The starting design is an antibody Fv modelled against an SseB protein N-terminal domain-containing protein from Eubacteriales. Its heavy and light chains sit side by side on a patch of target loops and the helices and strands around them.

Target sequence: MNDHTHTDKTLQGNNKIESAIAALQQEPSQEMLAHVLTVIRRRMNEHGELIIAVDPSSAASGLQIQAIQTDDGRKWWAAFTSFDEELKGSGSVMSTFLTDMKQLFNSAITADNIQGIIINPWNRTIMLDKVLLRIILG

Starting design: VH: QITLKESGPTLVKPTQTLTLTCTFSGFSKSTSFVPDSWIRQPPGKALEWLASINSLGILLYNPSLKSRLTVTKDTSKNQVVLTMTNMDPVDTATYYCARVVDDIIEYWGQGTLVTVSS VL: DIQMTQSPSSLSTSVGDRVTITCRASQDIRNKLAWYQQKPGKAPKLLIYDASSLQSGVASRFSGSGSGTDFTFTISSLQPEDVATYFCQQDLTMLYTFGQGTKLEIK

All structures and binding outcomes here are computed predictions, not laboratory measurements. Numbering runs sequentially along each chain, without an antibody scheme. Binder residues are marked heavy or light, and all others belong to the target.

Heavy CDR-H2 supplies a hydrophobic surface: heavy L56 lies against T125 and M127, heavy I58 against I118, P121 and W122, and heavy L60 against G89 and W122. Light M94 also touches W122 and shares a backbone hydrogen bond with K88. Salt bridges join heavy D103 to K88 and light R30 to D84. This design is the first lead.

## Design 1: heavy 57

After G to H at heavy position 57, predicted affinity stands below that of the current lead. The glycine only grazes T70 and D71, and the variant cannot be placed reliably. The loop may need glycine's small size or backbone freedom.

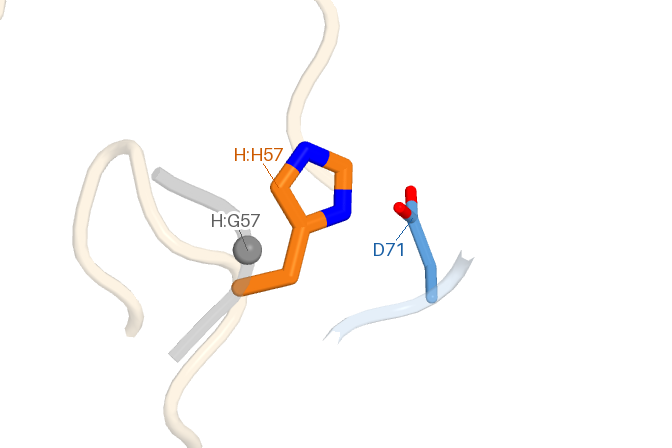
G to H at heavy position 57 near D71, with the old side chain gray, the new one orange and target residues blue. Here and below, any dashes link polar atoms that lie close in one sampled model; the text follows the consensus of the predictions, so the two can differ.

## Design 2: heavy 60 and 103, light 93

With L to S at heavy position 60, D to S at heavy 103 and T to W at light 93, the Fv is predicted to associate far less readily than the current lead. No dependable pose emerges. The serines give up hydrophobic contact with W122 and the charge paired with K88, while tryptophan adds bulk beside L87. Any of these could be responsible.

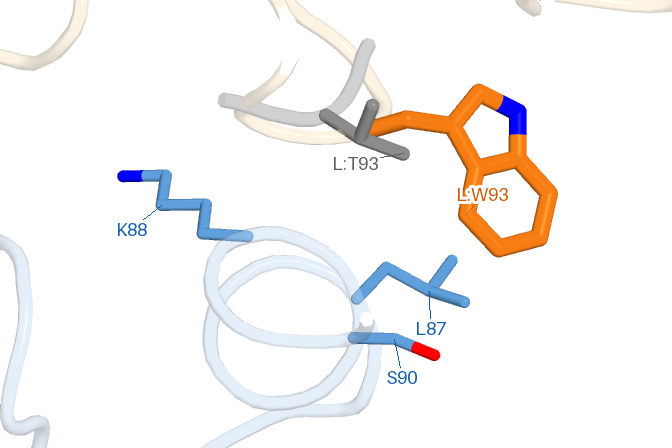
T to W at light position 93, with target L87, K88 and S90.

## Design 3: heavy 35

The variant with P to F at heavy position 35 looks, as modelled, like a far better binder than the current lead. Proline hardly reaches W122, whereas phenylalanine rests against it, and covering that large aromatic ring plausibly explains the gain.

Nearby, heavy F33 gains contact with N123, heavy L59 meets T70, and heavy K73 makes a backbone hydrogen bond to D71. Heavy N54 loses its hydrogen bond to the P121 backbone. This design becomes the lead.

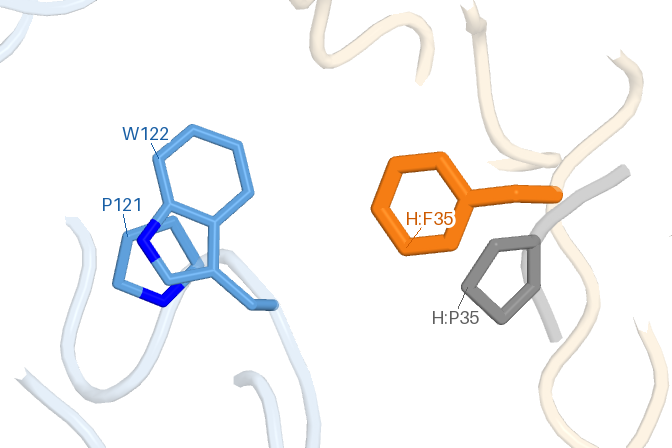
P to F at heavy position 35, with target P121 and W122.

## Design 4: heavy 56

Computed affinity after L to Y at heavy position 56 stands about level with that of the current lead. Both side chains lie against T125 and M127, so this patch seems to accept aliphatic and aromatic partners alike. The lead keeps leucine.

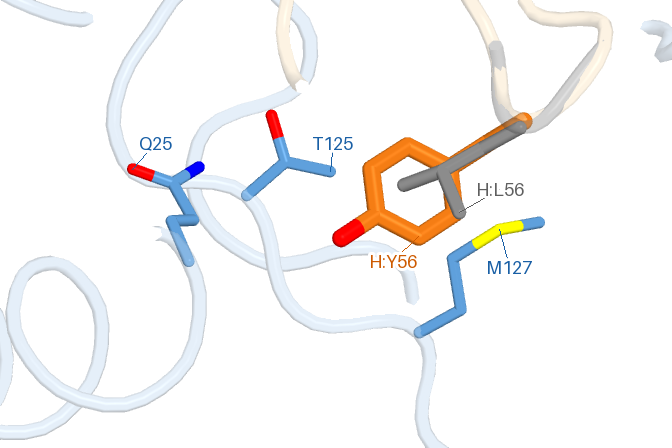
L to Y at heavy position 56, with target Q25, T125 and M127.

## Design 5: light 94

With M to R at light position 94, the Fv is expected to associate about as readily as the current lead. Arginine keeps the backbone bond with K88 and the W122 contact, and adds a hydrogen bond to the W122 backbone. Heavy D102 gains a salt bridge with R124, and heavy I58 reaches T125. However, the new positive charge sits near K88, and heavy L59 leaves T70. Gains and costs may cancel, and the lead is unchanged.

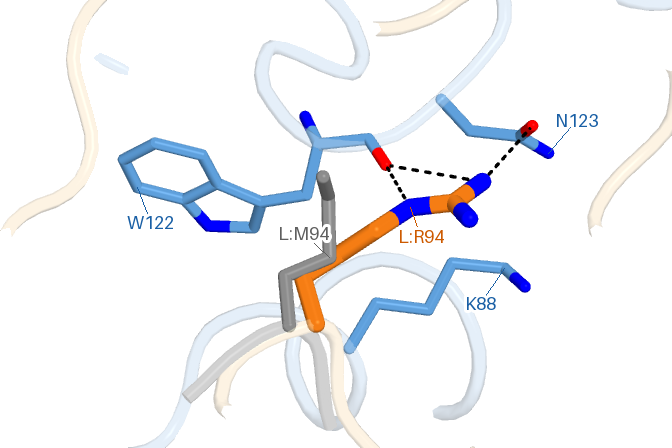
M to R at light position 94, with target K88, W122 and N123.

## Design 6: heavy 35

The variant with F to I at heavy position 35 is predicted to be a worse binder than the current lead. Isoleucine still touches W122, heavy N54 regains its bond to P121, and heavy I58 reaches I68, so lost contacts do not explain the drop. A flat ring may simply fit tryptophan better than a branched chain does.

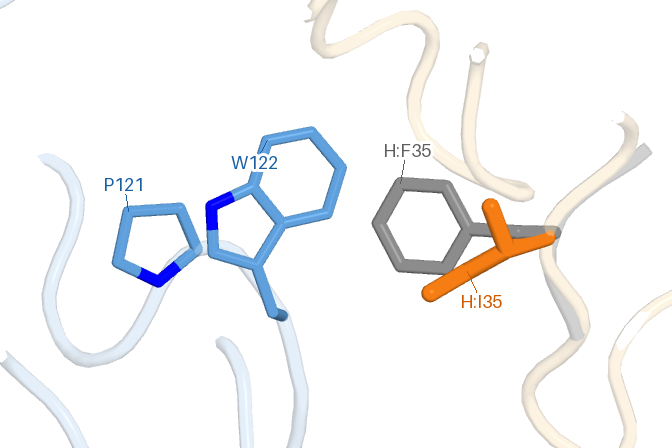
F to I at heavy position 35, with target P121 and W122.

## Design 7: heavy 56, light 93 and 95

After L to M at heavy position 56, T to Y at light 93 and L to Q at light 95, modelled affinity falls below that of the current lead. Methionine preserves contact with T125 and M127, and tyrosine settles against L87 and G91. Glutamine, though, gives up leucine's fit against G89 and G91, and heavy L59 leaves T70. Uncovering the glycines is a plausible cost, though it is not isolated here.

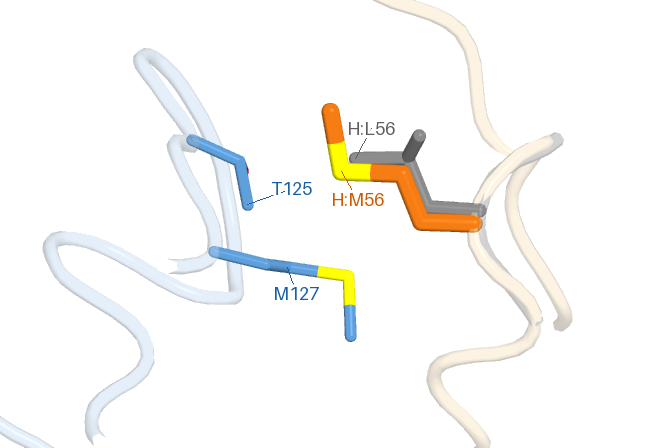
L to M at heavy position 56, with target T125 and M127.

## Design 8: heavy 35, 58 and 59

With F to L at heavy position 35, I to H at heavy 58 and L to V at heavy 59, the Fv is predicted to associate far less readily than the current lead. Its placement is uncertain. The old side chains cover W122, P121, I118, T70 and D71 between them, and smaller or more polar replacements may weaken that whole surface.

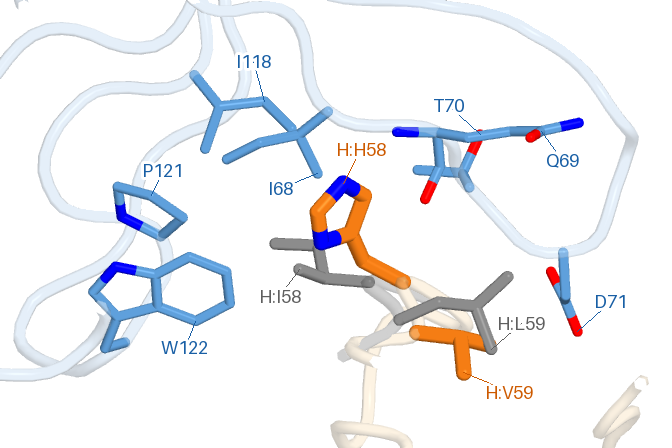
I to H at heavy position 58 and L to V at heavy 59, laid onto the earlier design's pose near target I68, T70, D71, I118, P121 and W122.

## Design 9: light 95

The variant with L to P at light position 95 looks, in prediction, like a far worse binder than the current lead. Leucine lies across G89 and G91, while proline makes no lasting contact. Heavy I58 also loses W122, suggesting that the disturbance spreads. Heavy K73 trades its backbone bond to D71 for a salt bridge, and light T93 gains a hydrogen bond to the L87 backbone, but these apparently cannot replace the lost packing.

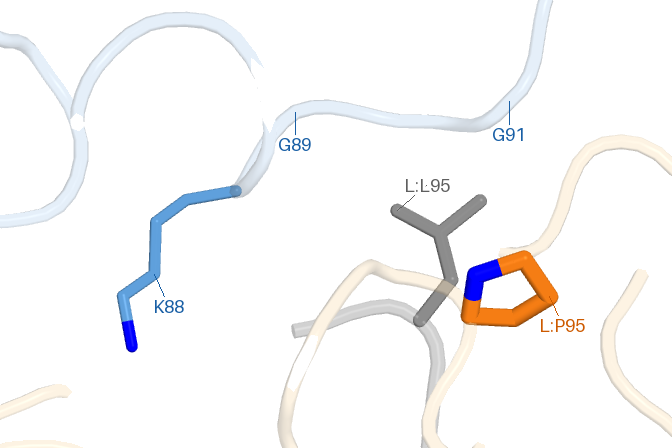
L to P at light position 95, with target K88, G89 and G91.

## Design 10: heavy 56 and 59, light 94

After L to Y at heavy position 56, L to K at heavy 59 and M to R at light 94, predicted affinity stands above that of the current lead. Tyrosine keeps T125 and M127. Lysine replaces leucine's contact with T70 and D71 by a salt bridge to D71. Arginine, though close to the like charge of K88, hydrogen-bonds to N123 and the W122 backbone.

Heavy D102 pairs with R124, heavy V34 takes over N123 from heavy F33, and heavy I53 and heavy G57 release D71. Since the tyrosine and arginine are each neutral alone, the gain may come from lysine or from the combination. All three changes pass into the new lead.

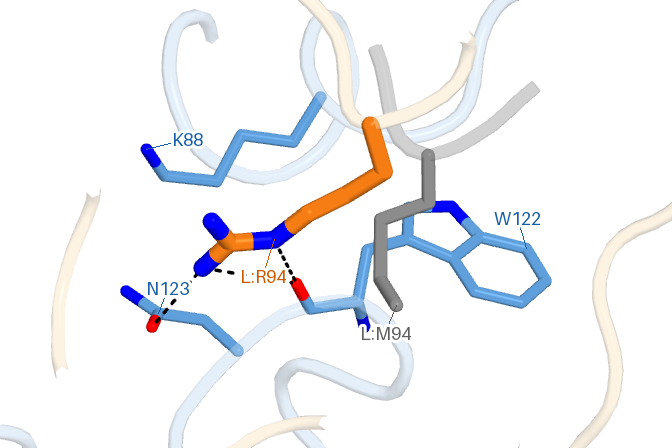
M to R at light position 94, with target K88, W122 and N123.

## Design 11: heavy 32, 35 and 58

With S to G at heavy position 32, F to I at heavy 35 and I to V at heavy 58, the Fv is expected to associate less readily than the current lead. Heavy 32 stays peripheral and isoleucine still meets W122, but the shorter valine loses I118 and P121. Added contacts from heavy F33 seem not to compensate for trimming the hydrophobic centre.

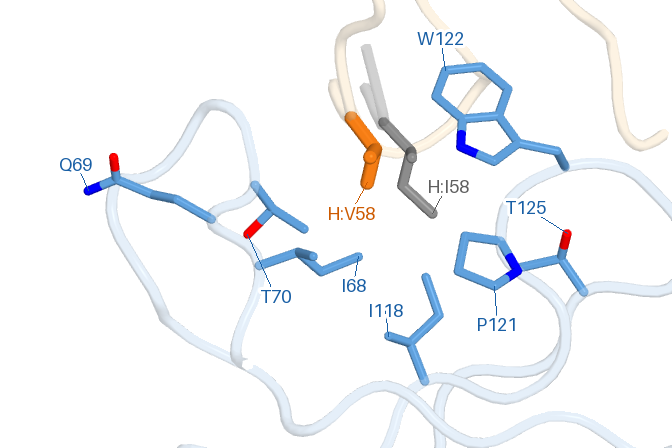
I to V at heavy position 58, with target I68, I118, P121 and W122.

## Design 12: heavy 30 and 102, light 94

The variant with S to R at heavy position 30, D to H at heavy 102 and R to N at light 94 is modelled as a far worse binder than the current lead. Heavy R30 gains a salt bridge with E27, but histidine loses the one with R124. Asparagine keeps the backbone bonds to K88 and W122 yet misses N123. The links to N123 and R124 may be worth more than a new pair at the rim.

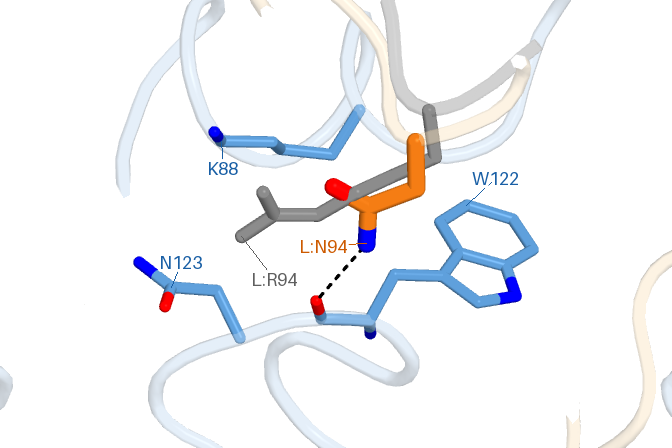
R to N at light position 94, with target K88, W122 and N123.

## Design 13: heavy 34 and 58, light 92

After V to T at heavy position 34, I to V at heavy 58 and L to I at light 92, computed affinity stands below that of the current lead. The more polar threonine lets go of N123 and R124, which heavy F33 now touches. Heavy V58 again misses I118, while light 92 keeps L87. The contacts point toward the heavy changes without separating them.

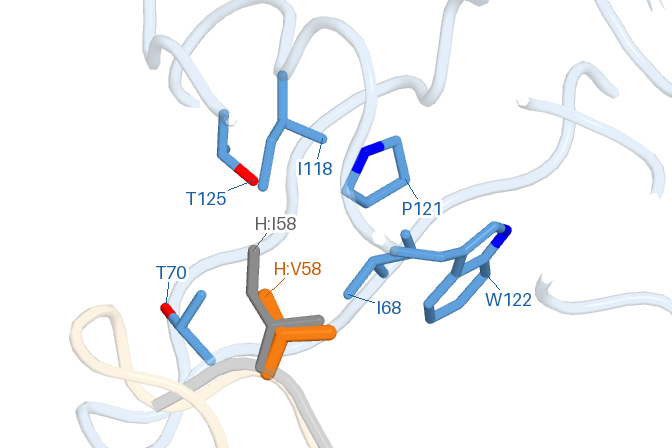
I to V at heavy position 58, with target I68, I118, P121 and W122.

## Design 14: heavy 32 and 57, light 94

With S to T at heavy position 32, G to E at heavy 57 and R to N at light 94, the Fv is predicted to associate far less readily than the current lead. Its pose is too uncertain to read. Glutamate could strain the loop or repel D71, and asparagine lacks arginine's reach toward N123.

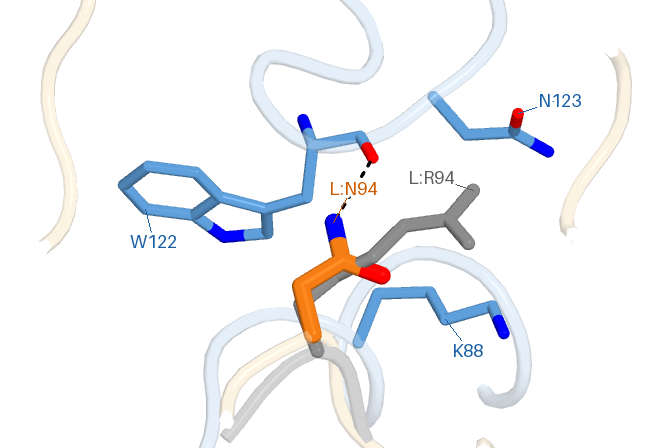
R to N at light position 94, with target K88, W122 and N123.

## Design 15: light 92

The variant with L to I at light position 92 looks, as modelled, like neither a better nor a worse binder than the current lead. Either isomer gives L87 a hydrophobic partner, which further implicates the heavy changes in design 13. Leucine stays.

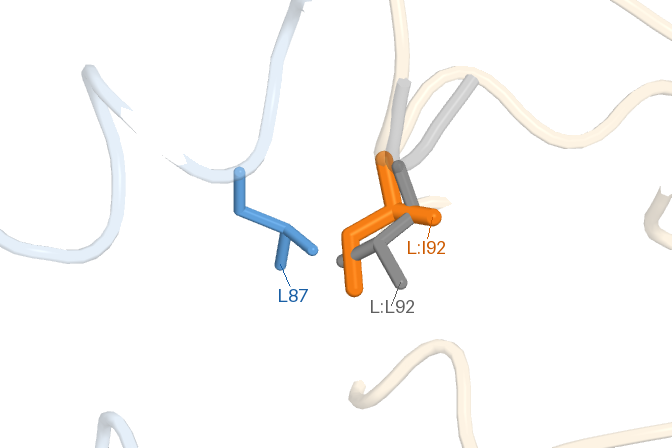
L to I at light position 92, with target L87.

## Design 16: heavy 60

Expected affinity after L to Y at heavy position 60 stands far below that of the current lead. Both residues touch W122, while heavy V34 loses N123 and heavy F33 gains N123 and R124. These shifts hardly explain so large a drop. Perhaps the space beside W122 cannot comfortably hold a ring and its hydroxyl.

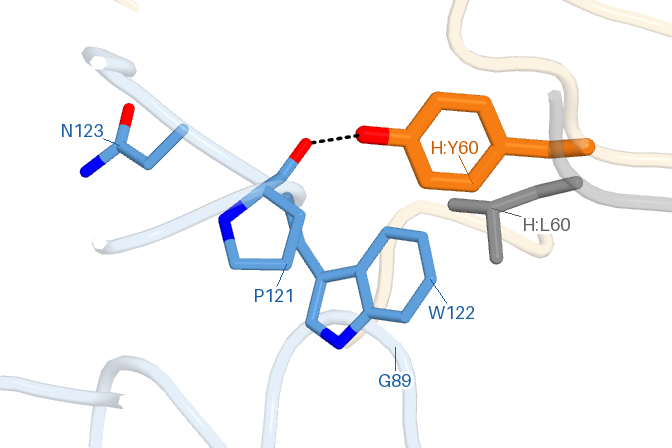
L to Y at heavy position 60, with target G89, P121, W122 and N123.

## Design 17: heavy 58

With I to F at heavy position 58, the Fv is predicted to associate less readily than the current lead. The ring keeps I68, I118 and P121 but trades W122 for M127. Heavy N54 regains its bond to P121, and light T93 leaves K88. Isoleucine's shape seems better suited to spanning this hydrophobic patch.

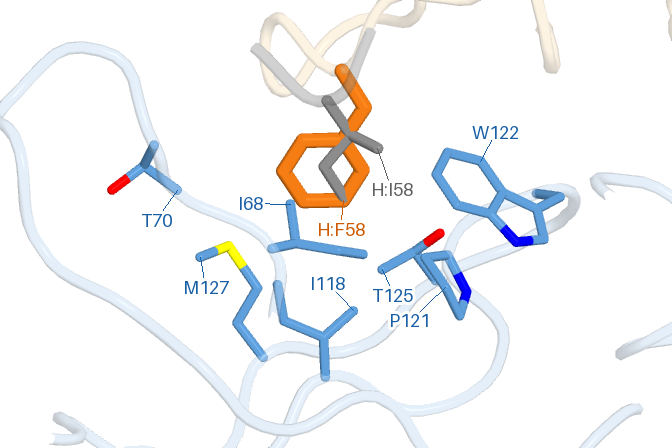
I to F at heavy position 58, with target I68, I118, P121, W122 and M127.

## What the target wants

Design 10 is the best overall and is predicted to bind far better than the start, with a confidently modelled interface. It carries heavy F35, heavy Y56, heavy K59 and light R94.

Final design: VH: QITLKESGPTLVKPTQTLTLTCTFSGFSKSTSFVFDSWIRQPPGKALEWLASINSYGIKLYNPSLKSRLTVTKDTSKNQVVLTMTNMDPVDTATYYCARVVDDIIEYWGQGTLVTVSS VL: DIQMTQSPSSLSTSVGDRVTITCRASQDIRNKLAWYQQKPGKAPKLLIYDASSLQSGVASRFSGSGSGTDFTFTISSLQPEDVATYFCQQDLTRLYTFGQGTKLEIK

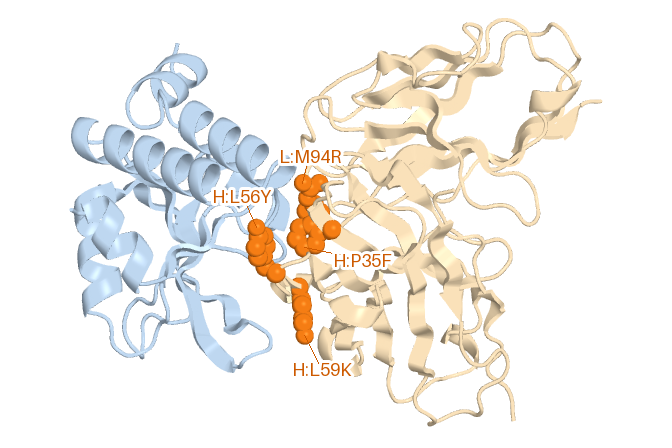
The whole final complex, with the target pale blue, the binder pale orange and side chains that differ from the start as orange spheres.

The predictions favor a closely fitted hydrophobic cluster around W122: phenylalanine at heavy 35, the clearest single gain, with isoleucine at heavy 58 and leucine at heavy 60. They also favor leucine at light 95 against the loop at G89. Heavy 56 accepts leucine or tyrosine, and light 92 leucine or isoleucine.

Around this centre, the favored design matches charges: heavy K59 with D71, heavy D102 with R124, heavy D103 with K88 and light R30 with D84. Heavy V34 and light R94 engage N123. None of these is shown to improve predicted binding on its own.

The predictions argue against replacing heavy G57 with a large residue, putting proline at light 95, or shrinking the central hydrophobic side chains. They also disfavor the aromatic rings tried at heavy 58 and heavy 60, so a ring near W122 appears to help only where its shape fits.